The surface that the binder covered was a patch of helices and connecting loops on YfiR, a putative bacterial transcriptional regulator of the helix-turn-helix type. It mixed arginines, small polar side chains and a few aromatic and aliphatic ones. All structures and outcomes described here were predicted by a model, and none was measured in an experiment.

Target sequence: MGKKGTKTKETIRRQAYRLFAEKGFQSVTMTDICEKTGLSRGGLYRYYSNTGEIFAEILSEEYALADRIERKEKAGVILEDMLETIREEIMERELSLSLAVYEYANLGNEDFFTRIHENAKKRWMHLLEYGIETGEFPAVDTDRISDLILYYYQGLRMWSRVISFEERTAEYYVETIKQIIFGDGKDQNR

Starting binder, a 66-residue minibinder: MSLEELQEEYKEKQAELEELQAKAEALADIADDNPEAREEYDRYLDEMDKLYQELISLLAEIQAAQ

The binder's second helix made most of the starting contacts, running from the target's R41 and Y45, past T31 and N50, to F25 and L107. From the first helix, the binder's D32 formed a salt bridge with the target's R46. Mutations always refer to the binder, and each variant was built on the best design so far and compared with it.

The first variant combined D46W, I56M and Q63L, and scored below the starting design. The binder's D46 had formed a salt bridge with the target's R41, which neutral tryptophan cannot do, and I56 had rested against the target's F25, Q26 and L107. Q63 had only grazed the target. The variant could not be placed with confidence, so its new contacts were unknown.

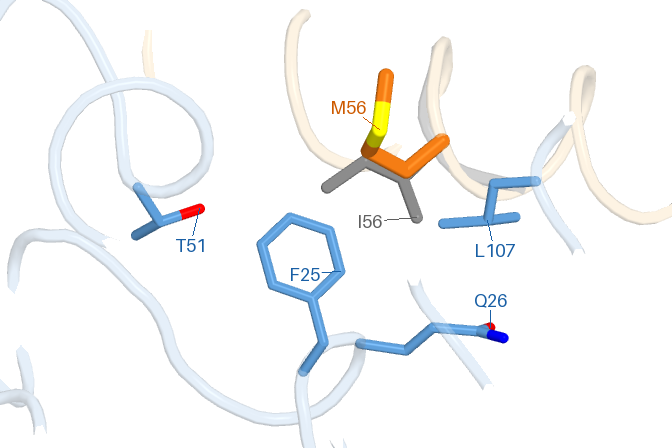
I56M laid onto the earlier pose near the target's F25, Q26, T51 and L107, with the old side chain gray, the new one orange and target residues blue. Here and below, any dashes link polar atoms that lie close in one sampled model; the discussion ignores those that don't recur across predictions.

With L45M, D49E and Q63T, predicted binding was reduced. The binder's L45 had packed against the target's R41 and Y45, while D49 had touched the target's M30 and hydrogen-bonded to T31. Methionine is more flexible than leucine, and glutamate reaches further than aspartate, but without a reliable pose neither could be blamed individually.

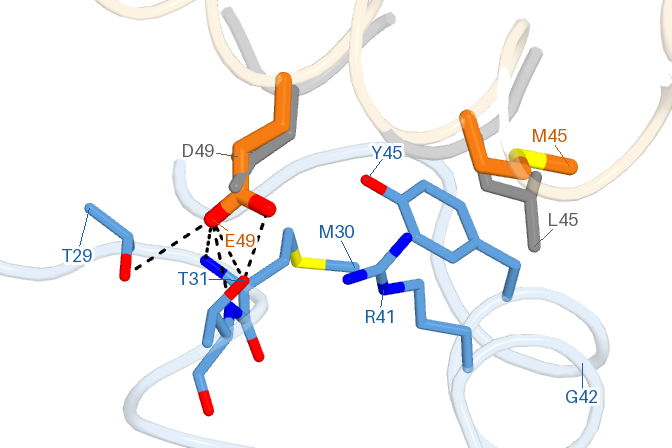
D49E and L45M beside the target's T29, M30, T31, R41 and Y45.

A28K, Y52F and Q63L together had a strongly negative predicted effect. The binder's Y52 had hydrogen-bonded to the target's N50 and the backbone of G52, and phenylalanine lacks a hydroxyl for such bonds. Lysine at 28 also put a positive charge near the target's R46. Either could have contributed, though the binding mode was too uncertain to tell.

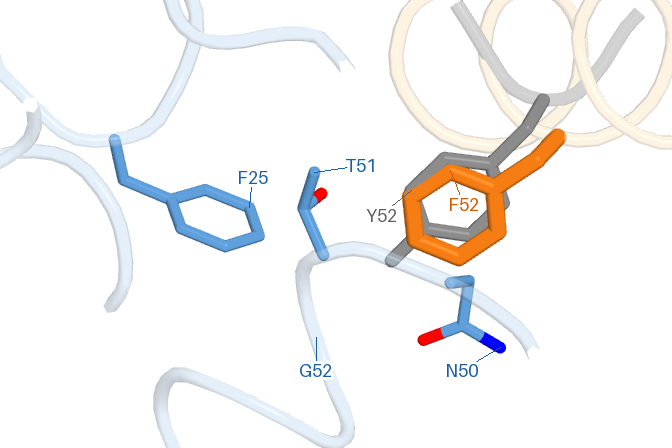
Y52F among the target's F25, N50, T51 and G52.

The variant carrying L45Q, Q53L and I56V scored far below the starting design. It made the binder's position 45 polar, took the amide from Q53, which had lain against the target's T29, and shortened the side chain facing the target's F25 and L107. Poorer packing was a plausible cause, but no dependable complex emerged.

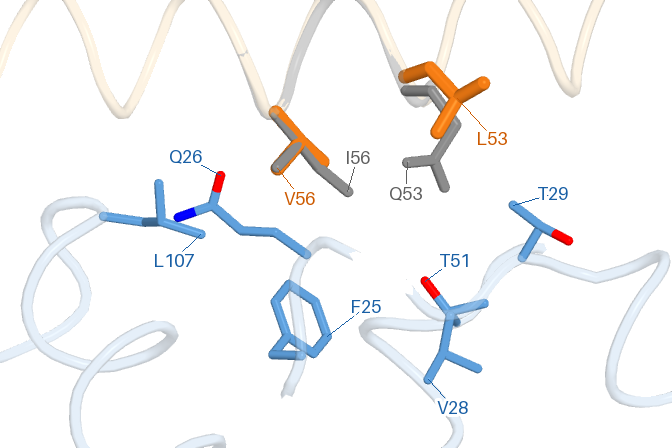
I56V and Q53L superimposed on the earlier pose, near the target's F25, Q26, T29 and L107.

L45I, Q53V and A60L were expected to hurt binding greatly. Isoleucine and valine branch close to the backbone and suit a helix less well than the leucine and glutamine they replaced. A60L added bulk where the binder had just brushed the target's Q26 and L107. How this variant would sit remained unresolved.

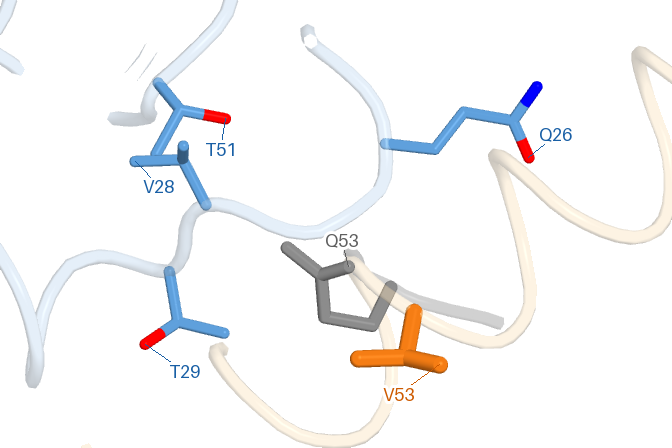
Q53V overlaid on the earlier pose, with the target's Q26, V28, T29 and T51.

With A28E, L59A and Q63N, predicted binding was improved. The shorter amide of the binder's N63 packed against the target's N106 and hydrogen-bonded to its backbone, where glutamine had hardly made contact. Alanine at 59 still touched the target's L107, suggesting that leucine's bulk was unnecessary. The binder's E28 brought a complementary charge near the target's R46 but only skimmed it, and the salt bridge from the binder's D32 was lost. The new hydrogen bond may have explained the gain, and all three mutations were carried forward.

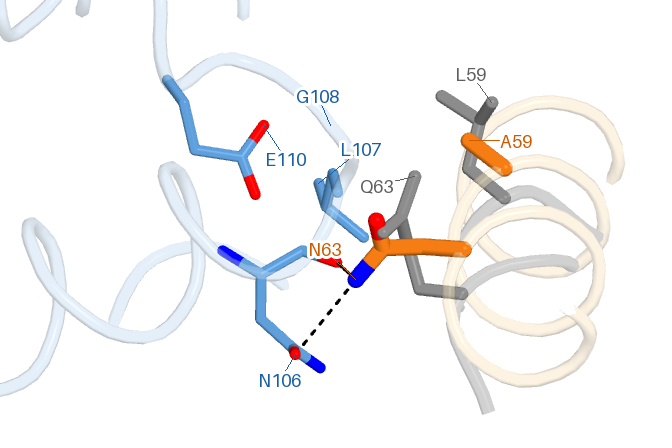
Q63N and L59A beside the target's N106, L107, G108 and E110.

Adding L45F, Y52D and Q53M gave a variant that scored far below the new best design. Aspartate removed the binder's ring from beside the target's N50, while phenylalanine introduced one against the target's R41 and Y45. The binder's Q53 had been only lightly engaged. With no trustworthy pose, lost packing and crowding both remained possible explanations.

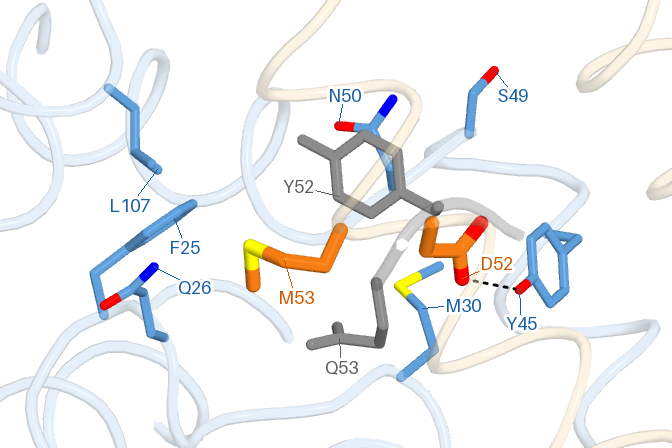
Y52D and Q53M with the target's F25, Q26, Y45 and N50.

The predicted effect of Q21N, D49M and N63H was strongly negative. Histidine replaced the binder asparagine that bonded to the target's N106, and methionine removed a carboxylate from near the target's T31 and R41, although D49 made only slight contact in this design. Q21 had been at the fringe of the target's S49. The replacements' contacts could not be established.

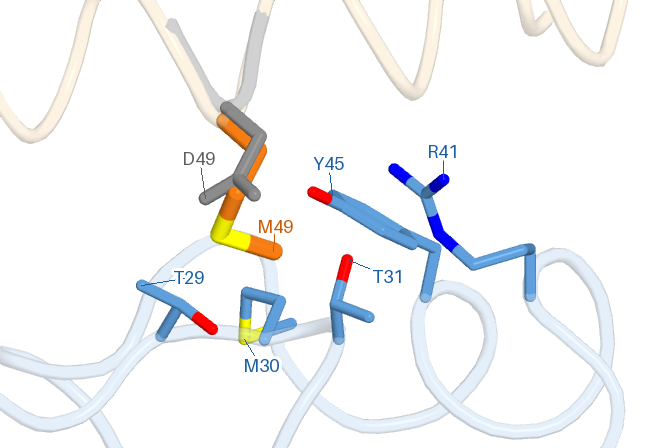
D49M placed on the earlier pose, near the target's T29, M30, T31 and R41.

For D49P, Q53R and E61Q, predicted binding was sharply reduced. Proline lacks the backbone NH that a helix needs, so it may have distorted the binder's second helix in the middle of the interface. Arginine added length and charge near the target's Q26 and T29, while the binder's E61 had had no stable partner on the target. No convincing arrangement of the two chains was found.

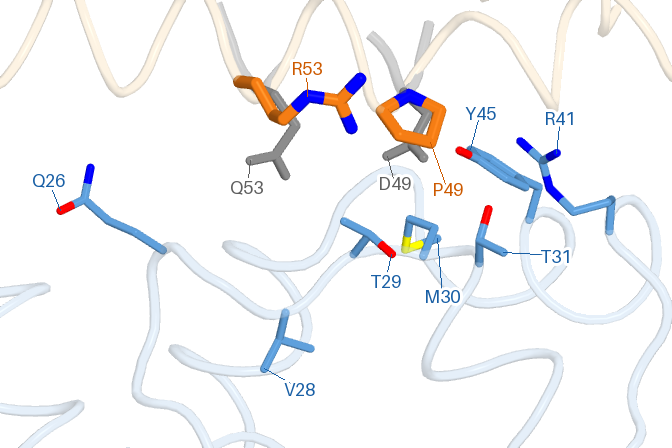
D49P and Q53R laid over the earlier pose, beside the target's Q26, T29, M30 and T31.

L45H, D46N and Y52F also scored far below the best design so far. Asparagine kept roughly the shape of the binder's D46 but not the charge that paired with the target's R41. Histidine made the neighbouring packing contact more polar, and position 52 again lost its hydroxyl. The pose was uncertain, and these effects could not be separated.

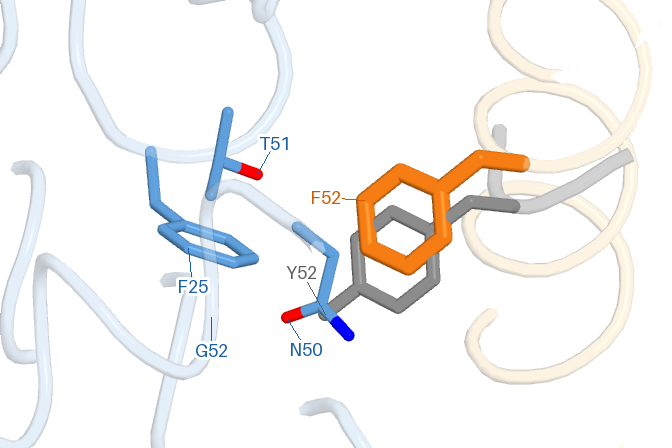
Y52F next to the target's F25, N50, T51 and G52.

A variant with D49Y, Y52T and A59M was expected to hurt binding badly. It put a large ring near the target's M30 and T31, removed the one against the target's N50, and lengthened the side chain facing the target's L107. Threonine has a hydroxyl but probably could not reach tyrosine's partners. The model did not settle on a placement.

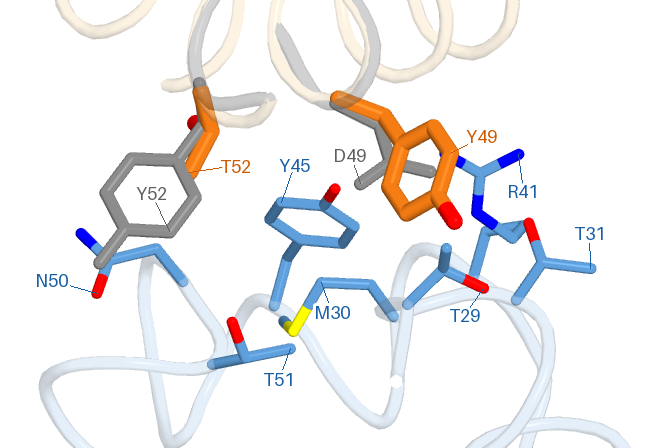
Y52T and D49Y set on the earlier pose, with the target's M30, T31, Y45 and N50.

L45V, D46I and A59E had a negative predicted effect. Both of the binder's side chains touching the target's R41 at 45 and 46 changed, one shrinking and the other losing its charge, and glutamate was placed opposite the target's nonpolar L107. Each looked a poorer match, though there was no firm pose to confirm it.

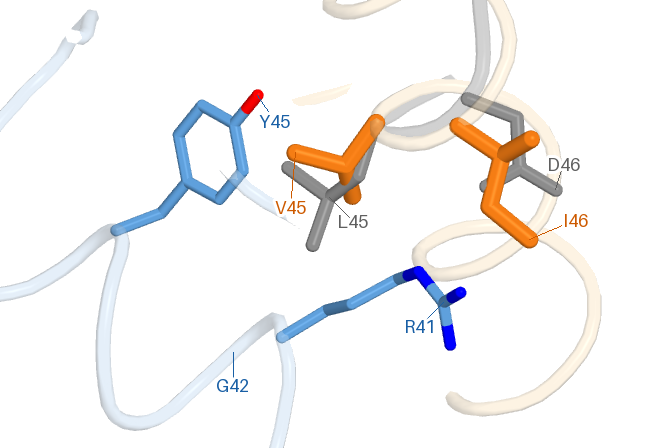
L45V and D46I facing the target's R41, G42 and Y45.

Q21H, Y52W and I56K scored far above the best design so far. The binder's W52 gave up tyrosine's hydrogen bonds but formed one with the target's T51, and its larger ring packed against both N50 and L107. The binder's K56 still lay along the target's F25 and Q26, and now hydrogen-bonded to the backbone of F25, Q26 and V28. Lysine plausibly suited this loop because its carbon chain can pack while its charged tip donates to exposed carbonyls, which isoleucine cannot do.

The binder's H21 also gained a hydrogen bond to the target's S49. Elsewhere on the binder, D49 bonded to the target's M30 backbone and T31, D32 regained its salt bridge, and N63 lost its hold on the target's N106. The three mutations shared the credit and were all kept.

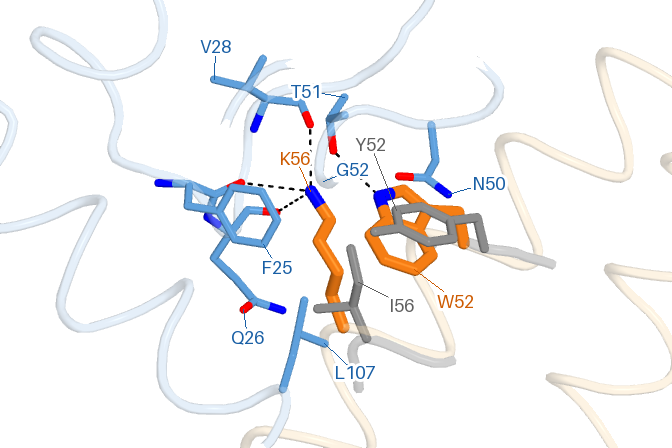
I56K and Y52W among the target's F25, Q26, V28, N50, T51 and L107.

On that background, H21L, D46E and Q53L greatly reduced predicted binding. Leucine could reproduce neither the bond from the binder's H21 to the target's S49 nor the one that Q53 by then made to the target's Q26 backbone. Glutamate at 46 preserved the charge facing the target's R41 but changed its reach. No reliable structure showed which mattered.

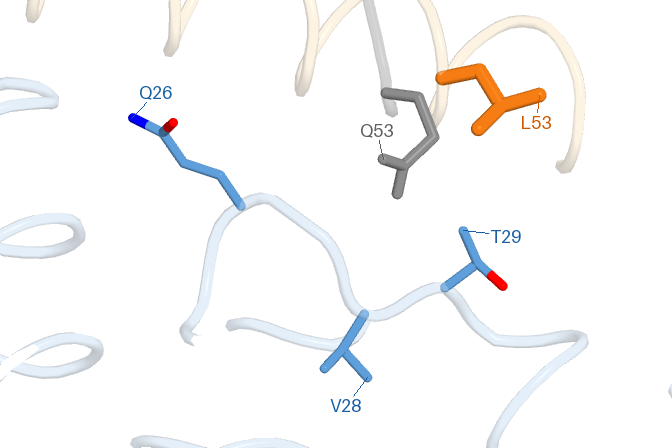
Q53L beside the target's Q26, V28 and T29.

The predicted effect of W52Y, K56V and A59E was strongly negative. The binder's Y52 packed against the target's N50 and bonded to the G52 backbone, but tryptophan's contacts with T51 and L107 were gone. The binder's V56 touched the target's L107 and made none of lysine's bonds to the loop, and E59 scarcely met L107, where alanine had packed against both it and N106. The binder's D49 and Q53 lost their hydrogen bonds too. This supported the importance of tryptophan and lysine, without isolating either.

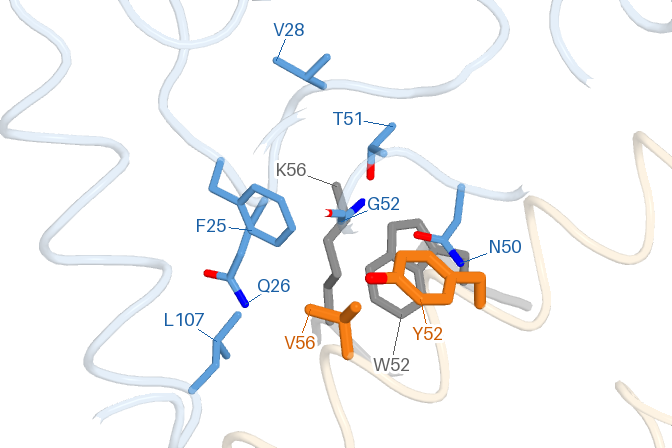
K56V and W52Y with the target's F25, Q26, V28, N50, G52 and L107.

E28D, D46N and A59I scored far below the best design so far. The binder's E28 had by this stage formed a salt bridge with the target's R46, which the shorter aspartate might not reach. D46N removed the charge facing the target's R41, and isoleucine may have crowded the target's N106 and L107. These remained inferences, as the complex was poorly defined.

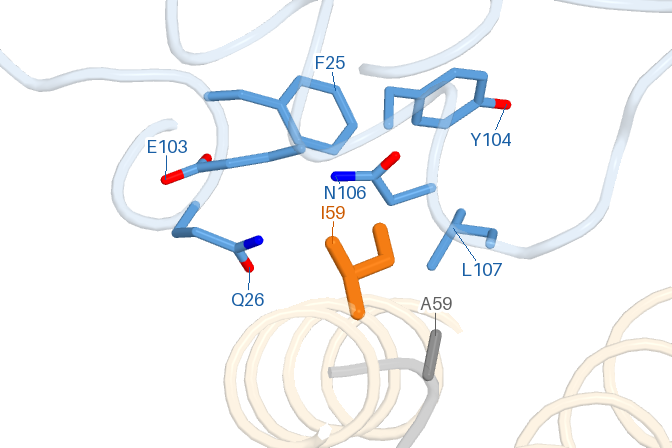
A59I near the target's F25, Y104, N106 and L107.

E39R, D49E and A60V improved predicted binding. The binder's E49 kept aspartate's hydrogen bonds to the target's T31 and M30 backbone, and added bonds to T29 and the T31 backbone, probably through its longer reach. The binder's V60 packed against the target's N106, which alanine had only brushed, while position 39 made no lasting target contact before or after. The binder's W52 gained packing against the target's G52, whereas D32 lost its salt bridge and Q53 its contact with the target's T29. All three mutations were retained. D49E had earlier appeared in a lower-scoring variant, so its companions or the background evidently mattered.

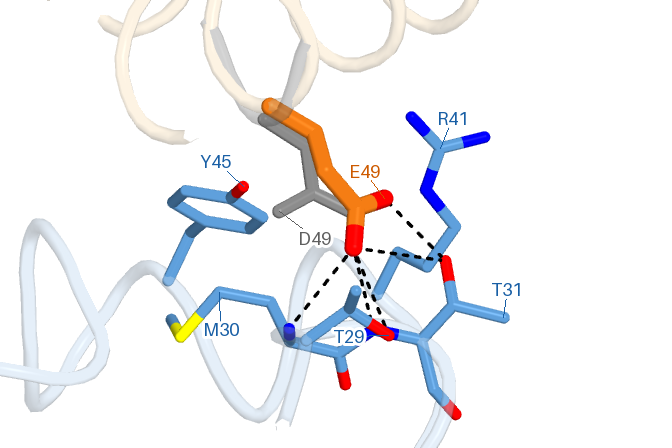
D49E beside the target's T29, M30, T31, R41 and Y45.

With A24V, D33T and L45I, the predicted effect was negative. The binder's I45 packed against the target's R41 and Y45 as leucine had, and positions 24 and 33 stayed out of regular contact. The binder's H21 still touched the target's S49 but lost its hydrogen bond. The contacts explained little, although all three new residues branch near the backbone and may have suited the helices less well.

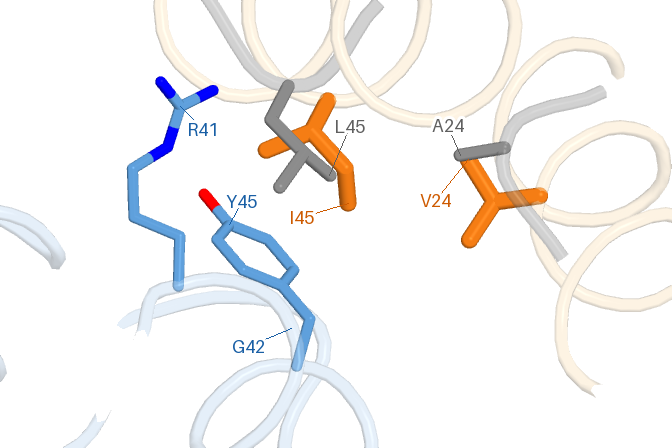
L45I and A24V, with the target's R41, G42 and Y45.

The best design overall was therefore the one that introduced E39R, D49E and A60V, on top of A28E, L59A, Q63N, Q21H, Y52W and I56K. It scored far above the start and had a confidently predicted interface, in which the binder's N63 again hydrogen-bonded to the target's N106.

Final binder: MSLEELQEEYKEKQAELEELHAKAEALEDIADDNPEARREYDRYLDEMEKLWQELKSLAVEINAAQ

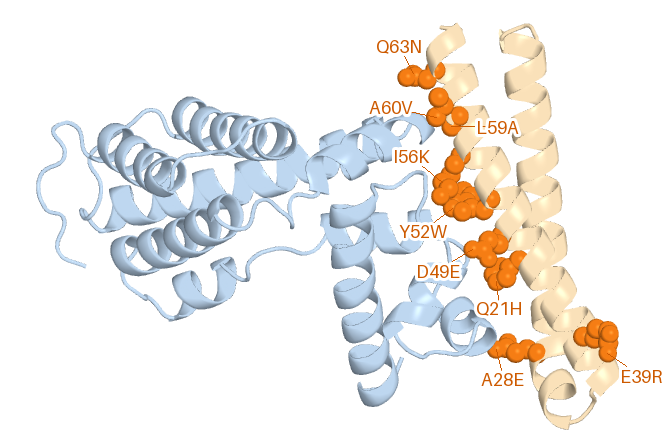
The whole final complex, with the target pale blue, the binder pale orange and the side chains that differ from the start as orange spheres.

For this target, the predictions favored a binder helix with tryptophan at 52, spanning the target's N50, T51, G52 and L107, and lysine at 56, bonding to the backbone of the target's F25, Q26 and V28. Alongside these they favored glutamate at 49 for the target's T29 to T31, and glutamine at 53 for its Q26 backbone. The target's arginines were matched by acids, the binder's D46 for R41 and E28 for R46, while the binder's Y41, L45 and M48 packed over the target's R41, G42 and Y45. At the edges, the preferred binder residues were histidine at 21 for the target's S49, and compact A59, V60 and N63 around the target's N106 and L107.

The predictions argued against replacing the binder's L45, D46 or Q53, putting proline or large nonpolar groups at 49, removing the ring or its hydrogen-bonding group at 52, and enlarging A59. Because mutations were always tried in groups, these preferences were inferred from combinations and were less certain for any single position.